# Designing a minibinder along a strand of a RusA-like endonuclease

A histidine projects from a strand of the target, a Holliday junction resolvase RusA-like endonuclease from Microbacteriaceae. The starting design, a 64-residue minibinder, meets it with three side chains. Every judgment of binding here reflects the quality of a computed interface, and neither structures nor outcomes have been tested experimentally.

Target sequence: MTLLNEQHQTPGGEFVTVLHFDYPRPPVTANQRLHWAHKAKLTRSVRDATAKLAHRIPELGKCRVELTWFVTTKARRDADNIVPTLKAMCDGLVDAGVVTDDTPDLMVKVMPVIEYVKGGIAHMELRIEKIE

Starting binder: QNFDDYGYMLAFAENIRKENEKGSDKMKEVTFFALEDGKLEEKVLEVPADSTYEEKYAIAKENF

This is the structural model for those sequences.
């Protein structure tokens, strides 16, 4: 099945939205030392912000999501630590109706990426791609 | 490390298309957002198709 994969890979799959967040650092991380109530408030804030920013995205059926954190220093950072921010954002996409649920059948979550941008502005981007 | 750090946010959304667009478009529409205490303001502006994050962020700051 050689050429079929390239020609069949994305029925309507040219729909990609990128949400650009002014989050120079992840609002919620796995390694934070915060009181649980404060962490819950930050998680809800990210969820609600994402839902609002996603309001123009139509229902996609199924999507792939990828969170990228752009950083301006080369300090050691572990992508696993920003998964809680991704989780909150995905809950926000569901709240906005982008997909009906965050089950694997409807939302493919890619491991977060950390990318160094010399001389840039630290921020985060959520790439949301319609698939199938 | 409190809500005040995230009570005001500039953001923007853009749709990405594959190269199936014939390459004469020099401008694209980007939706810019200002989110403050749960209140969303938005403006749709045309920007150069090759604009950077930094350029678009500066546009957001100028318009909110």
């Amino acid at each position: 099945m050689t050429l079929l994969n390239e020609q069949h890979q994305t029925p309507g799959g040219e729909f990609v939205t990128v949400l650009h967040f002014d989050y120079p650092r992840p609002p919620v991380t796995a390694n934070q030392r915060l009181h649980w109530a404060h962490k819950a408030k930050l998680t809800r804030s990210v969820r609600d912000a994402t839902a609002k920013l996603a309001h123009r995205i139509p229902e996609l059926g199924k999507c792939r999501v990828e969170l990228t954190w752009f950083v301006t220093t080369k300090a050691r950072r572990d992508a696993d630590n920003i998964v809680p921010t991704l989780k909150a954002m995905c809950d926000g996409l569901v709240d906005a109706g982008v997909v009906t649920d965050d089950t694997p059948d409807l939302m493919v979550k890619v491991m977060p990426v950390i990318e160094y941008v010399k001389g840039g502005i630290a921020h985060m981007e959520l790439r949301i791609e319609k698939i199938e | 490390q409190n809500f005040d750090d995230y009570g005001y946010m500039l953001a923007f959304a853009e749709n990405i298309r594959k190269e199936n667009e014939k390459g004469s478009d020099k401008m694209k529409e980007v939706t810019f957002f200002a989110l403050e205490d749960g209140k969303l303001e938005e403006k749709v502006l045309e920007v150069p198709a090759d604009s950077t994050y930094e350029e678009k962020y500066a546009i957001a700051k100028e318009n909110f």

The binder's first strand pairs with the target strand carrying that histidine, His20, while the binder's helix rests near target Asp22 and Ile121. Its other strands reach target Ala49 through Arg56. Each mutant is made from, and compared with, the parent sequence, meaning the best design so far.

## The paired strand and its surroundings

What does Glu54→Ala do in the binder's helix, where the glutamate touches target Ile121 and hydrogen-bonds to its backbone?

Result: The change is predicted to be harmless but brings no gain, so the parent sequence stays. Alanine still touches Ile121, suggesting that the hydrogen bond is dispensable.

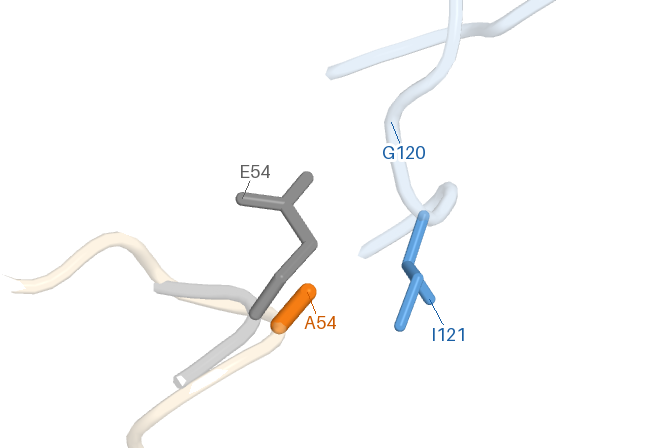
Glu54→Ala beside target Gly120 and Ile121, with the old side chain gray, the new one orange and target residues blue. The close-ups each come from a single predicted structure, whose polar contacts are dashed; only those that persist from model to model count as bonds in the text.

Binder Leu10 shares a backbone hydrogen bond with target Asp22. How does Leu10→Lys fare?

Result: It is predicted to be very harmful, and the binder has no reliable placement. Lysine can form the same backbone bond and might seem suited to a nearby aspartate, so the contacts leave this unexplained.

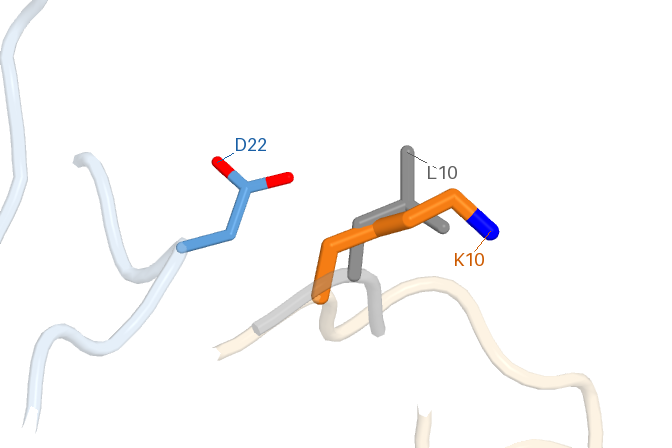
Leu10→Lys with target Asp22.

What happens with Met9→Gln and Lys18→Arg together? Binder Met9 nestles among target Phe21, Asp22, Tyr23 and Leu53, while Lys18, in a loop, touches target Glu14.

Result: This pair is predicted to be severely harmful. The binder shifts, and neither new residue keeps a lasting contact. A polar amide probably suits that largely hydrophobic patch poorly, although neither change is tested alone.

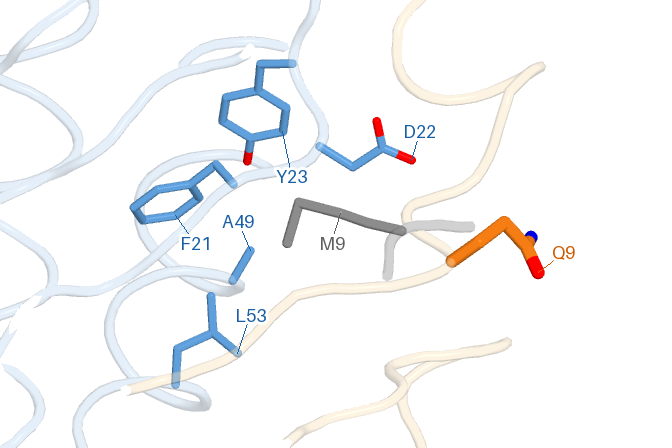
Met9→Gln with target Phe21, Asp22, Tyr23, Ala49 and Leu53.

Binder Phe12 lies against target His20 and pairs with its backbone. What follows from Phe12→Ile?

Result: The swap is predicted to be harmless, and the parent sequence stands. Isoleucine, a good strand former, keeps both interactions, so an aromatic ring seems unnecessary. Binder Tyr57 also gains contact with target Ile121.

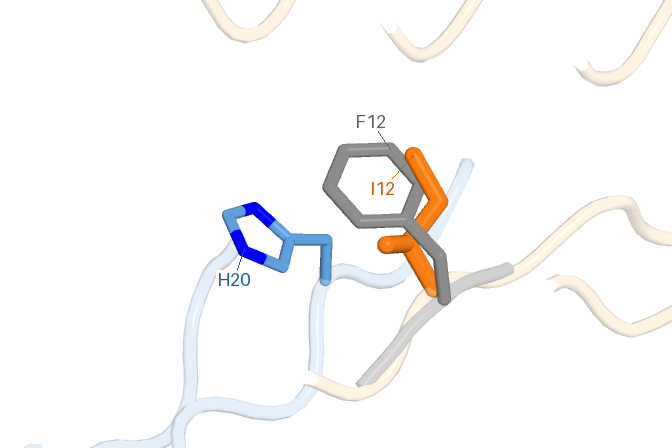
Phe12→Ile beside target His20.

What about Phe3→Asn, in the binder's opening loop, where the ring leans on target Lys41 and Ser45?

Result: This is predicted to be harmless too, and is not adopted. Asparagine finds no regular partner, and binder Glu14 loses its hydrogen bond to target His20. The ring's contacts appear to contribute little.

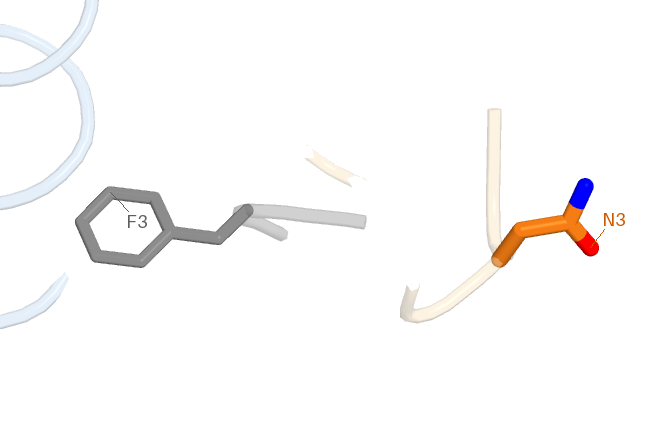
Phe3→Asn, with the old binder laid onto the new pose and no target residue close enough to draw.

## Around the histidine and along the strand's flanks

Tyr53, in the binder's helix, contacts target His20, Ile121 and His123, while binder Asn2 grazes target His38. What do Asn2→Thr and Tyr53→Leu do together?

Result: They are predicted to be very harmful, leaving no trustworthy bound arrangement. Leucine may be unable to replace a flat ring against two histidines, though the change at position 2 could contribute.

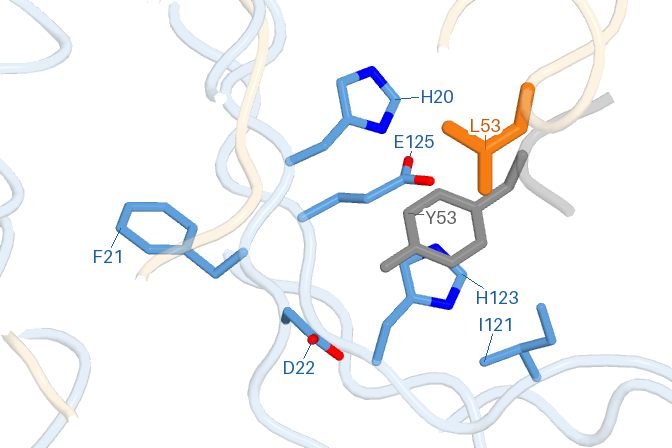
Tyr53→Leu among target residues including His20, Ile121 and His123.

How does the binder respond to Glu14→Tyr with Tyr53→Asn? Both original side chains touch target His20. Binder Glu14 also hydrogen-bonds to it and pairs with the backbone of target Val18.

Result: The combination is predicted to be strongly harmful. No dependable pose emerges, suggesting that a tyrosine on the strand cannot stand in for one on the helix.

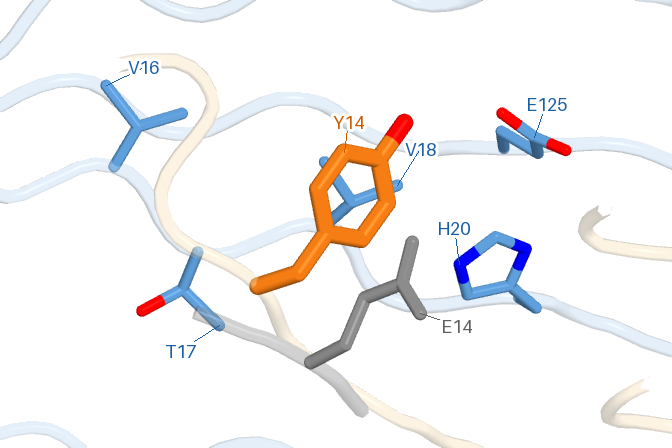
Glu14→Tyr near target Val18, His20 and Glu125, with the mutant laid onto the parent's pose.

What if the same two binder neighbours of target His20 undergo Glu14→Phe and Tyr53→Ser?

Result: Again the pair is predicted to be very harmful, and the binder's position is uncertain. All three mutants lacking Tyr53 fare badly, which points to its ring, but each carries a second change that could share the blame.

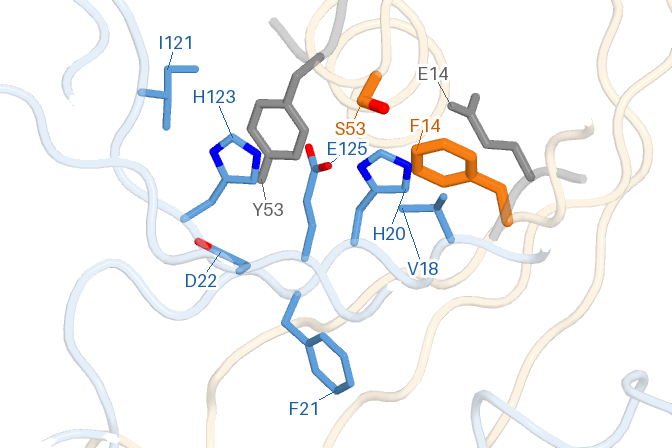
Tyr53→Ser and Glu14→Phe near target Val18, His20, Ile121 and His123, with the mutant laid onto the parent's pose.

Binder Ile16, just past the first strand, touches target Val16 and Val18 and shares a backbone bond with the former. Binder Asn2 only brushes target His38. What comes of Asn2→Tyr with Ile16→Val?

Result: Together they are predicted to be harmless, and neither is kept. The tyrosine still only brushes His38. The shorter valine loses target Val18 but preserves both interactions with target Val16, which seems sufficient.

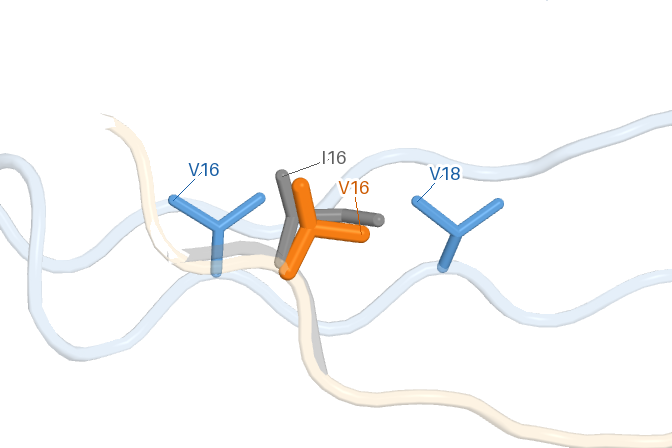
Ile16→Val beside target Val16 and Val18.

What is the effect of Tyr57→Val, where the binder's helix rests a tyrosine against target Asp22 and hydrogen-bonds to it?

Result: The change is predicted to be harmful. Valine makes no consistent target contact, probably because it lacks both the reach and the hydroxyl needed to engage the aspartate.

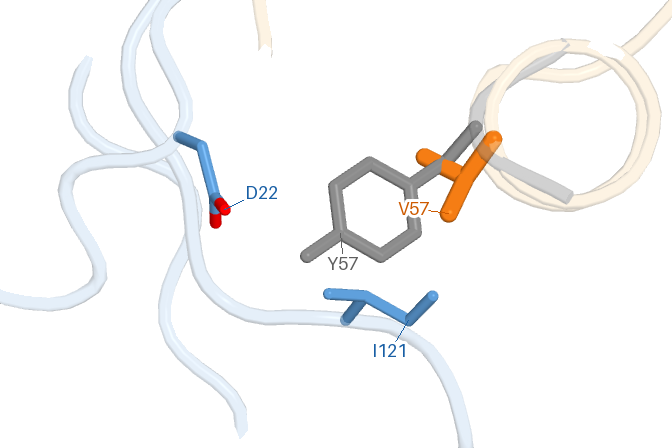
Tyr57→Val with target Asp22 and Ile121.

## The loop and the binder's sheet

Binder Arg17, in the loop after the first strand, scarcely reaches target Glu14. What does Arg17→Pro do?

Result: It is predicted to be helpful, and this mutant becomes the parent sequence. Proline has no persistent target contact, and binder Phe3 loses target Lys41, so contacts do not explain the gain. Proline's restricted backbone may steady the loop.

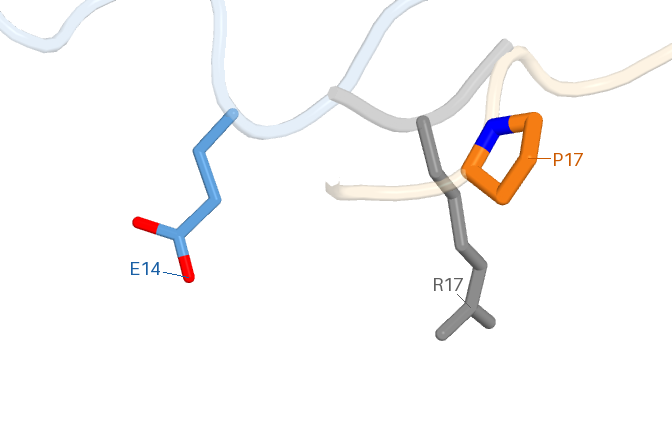
Arg17→Pro near target Glu14.

How do Phe12→Ile and Val44→Ile fare together? Binder Phe12 meets target His20 through backbone and side chain, while Val44, on the binder's third strand, grazes target Arg56.

Result: The pair is predicted to be helpful, and both join Pro17 in the parent sequence. Both positions keep their contacts, while binder Met9 loses target Leu53, so the cause is unclear. Phe12→Ile alone is neutral in the starting design, hinting at a role for Ile44 or for the combination.

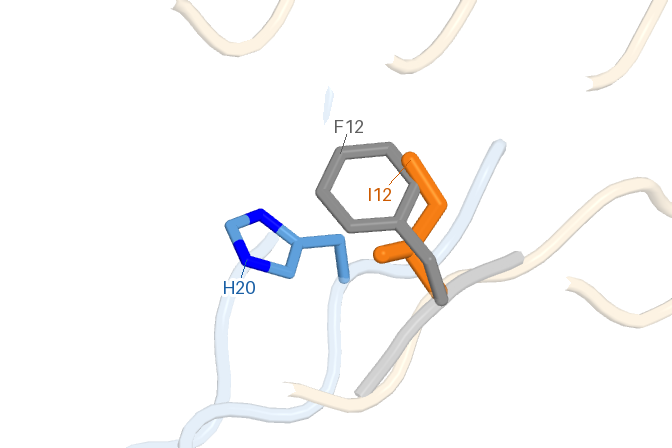
Phe12→Ile against target His20.

Binder Ala11 sits against target Leu53, and Thr31, on the binder's second strand, skims target Arg56. What happens with Ala11→Asn and Thr31→Ser?

Result: These changes are predicted to be highly harmful. Their own contacts persist, but binder Met9, Glu14 and Ile16 lose their packing against target Phe21, His20 and Val16, respectively. The larger asparagine may disturb the fit along the strand.

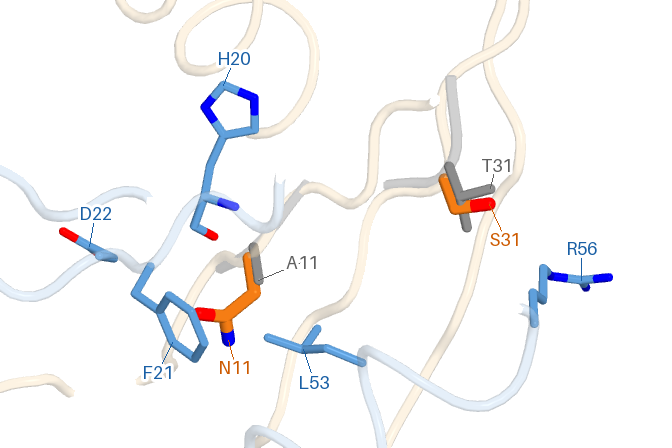
Ala11→Asn and Thr31→Ser with target His20, Phe21, Asp22, Leu53 and Arg56.

What about Ile16→Val with Glu54→Ala? In this parent sequence, Ile16 still touches target Val16 and Val18, while Glu54 simply rests on target Ile121.

Result: The pair is predicted to be harmless, with no advantage to carry forward. Valine keeps its backbone bond and packing with target Val16 but loses Val18, and alanine still reaches Ile121. Both positions appear to tolerate trimming.

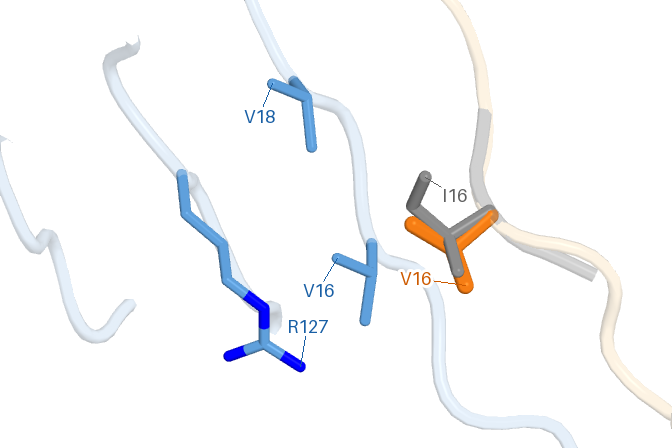
Ile16→Val with target Val16, Val18 and Arg127.

Binder Asn15 hydrogen-bonds to target Thr17, next to where binder Ile16 meets the two target valines. What follows from Asn15→Ala with Ile16→Val?

Result: This combination is predicted to be harmful. Valine retains all of isoleucine's contacts here, whereas alanine loses the hydrogen bond and only brushes target Val16. Suspicion therefore falls on position 15.

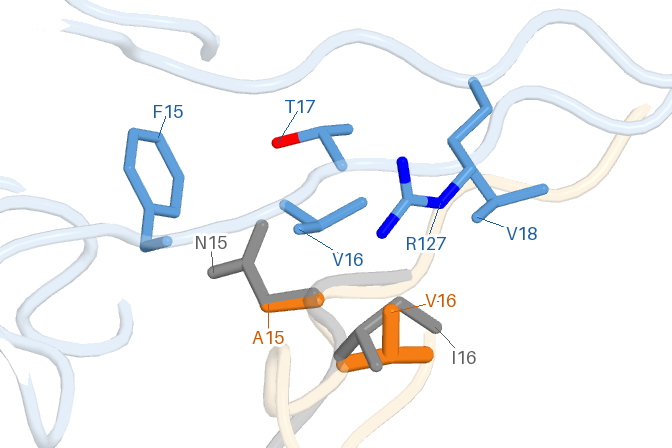
Ile16→Val and Asn15→Ala with target Phe15, Val16, Thr17, Val18 and Arg127.

What does Ala11→Asn do alone, replacing the binder methyl group that faces target Leu53?

Result: It is predicted to be very harmful, and the binder cannot be placed with confidence. Thr31→Ser is therefore not needed for the damage. A larger, polar side chain probably fits poorly against the leucine.

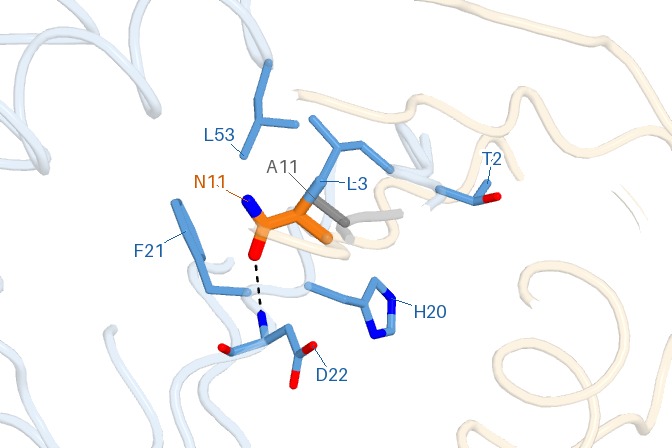
Ala11→Asn among target residues including His20, Phe21, Asp22 and Leu53.

And what of Asn15→Ala alone, at the binder position that hydrogen-bonds to target Thr17?

Result: The single change is predicted to be harmful. Alanine makes only glancing contact with target Val16 and Thr17, supporting the inference that asparagine's hydrogen bond helps secure this end of the strand.

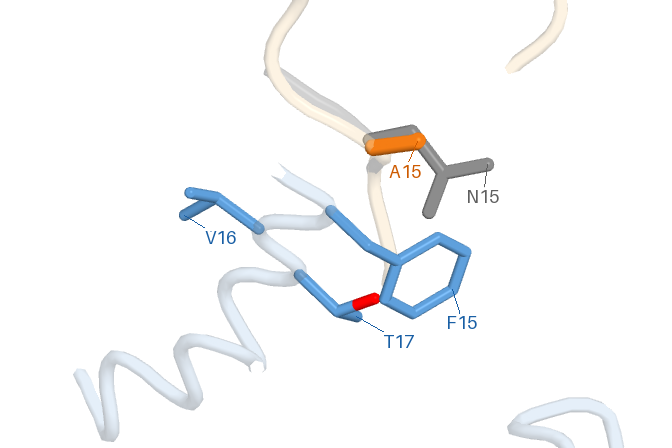
Asn15→Ala beside target Phe15, Val16 and Thr17.

Glu46, on the binder's third strand, has no regular partner on the target. How does Glu46→Thr fare?

Result: It is predicted to be harmless, and the parent sequence is unchanged. Threonine likewise stays clear of the target, which probably explains the indifference.

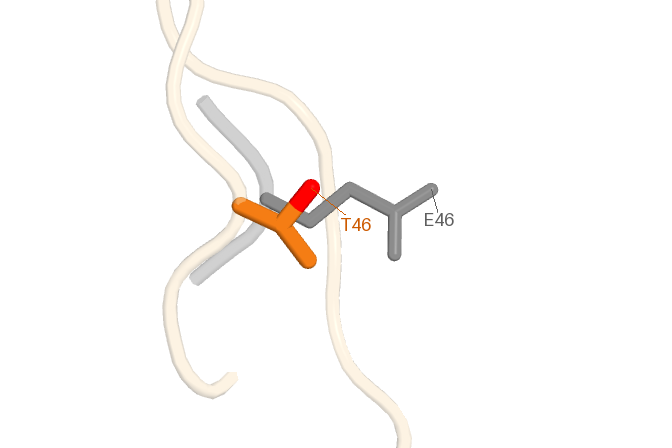
Glu46→Thr, with no target residue near enough to draw.

What happens when Leu10→Ile accompanies Ala11→Asn? Binder Leu10 pairs with the backbone of target Asp22, and Ala11 touches target Leu53.

Result: Together they are predicted to be severely harmful. Both new residues hydrogen-bond to Asp22, and Asn11 still touches Leu53, but the binder shifts. Its Lys18 gains contacts with target Glu14, Phe15 and Glu129, while its Tyr6, Met9 and Ile16 lose packing against target Tyr23, Phe21 and Val16, respectively. Asn11 is the likely cause, and the new contacts apparently do not compensate.

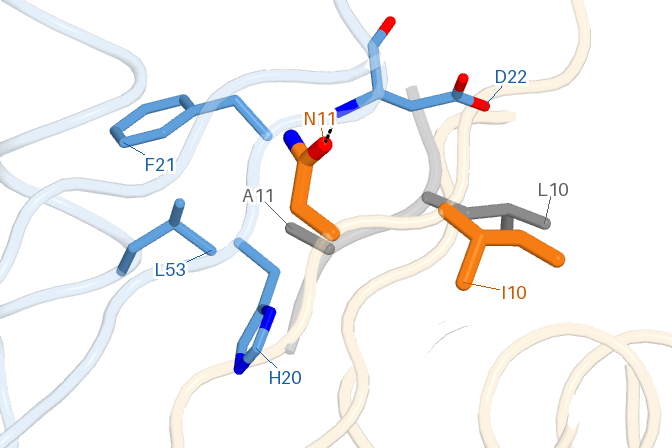
Ala11→Asn and Leu10→Ile with target His20, Phe21, Asp22 and Leu53.

## The whole interface

The best design carries Phe12→Ile, Arg17→Pro and Val44→Ile. It is predicted to be far better than the start, and its interface is modelled with confidence.

Final binder: QNFDDYGYMLAIAENIPKENEKGSDKMKEVTFFALEDGKLEEKILEVPADSTYEEKYAIAKENF

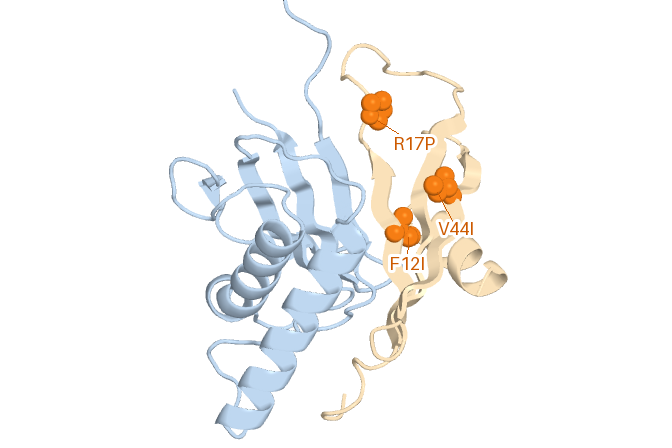
The final complex, with the target pale blue, the binder pale orange and side chains that differ from the start as orange spheres.

The predictions favor a binder whose positions 10, 12, 14 and 16 pair with the backbone of target Asp22, His20, Val18 and Val16. Along that stretch, they favor a small alanine at 11 against target Leu53, a hydrogen-bonding asparagine at 15 for target Thr17, and probably a hydrophobic methionine at 9. Position 12 accepts phenylalanine or isoleucine, and 16 accepts isoleucine or valine. Proline at 17 and the isoleucine pair at 12 and 44 are favored without making new contacts of their own.

On the binder's helix, the predictions favor tyrosine at 57 for target Asp22 and, judging only from paired changes, tyrosine at 53 against target His20, Ile121 and His123. Binder Tyr6, Phe33, Leu35 and Leu40 add packing, and Glu42 forms a salt bridge with target Arg56, but these remain untested. Binder positions 3, 46 and 54 tolerate the replacements tried. The changes to avoid are lysine at 10, asparagine at 11, alanine at 15 and valine at 57, and probably also glutamine at 9 or loss of the ring at 53.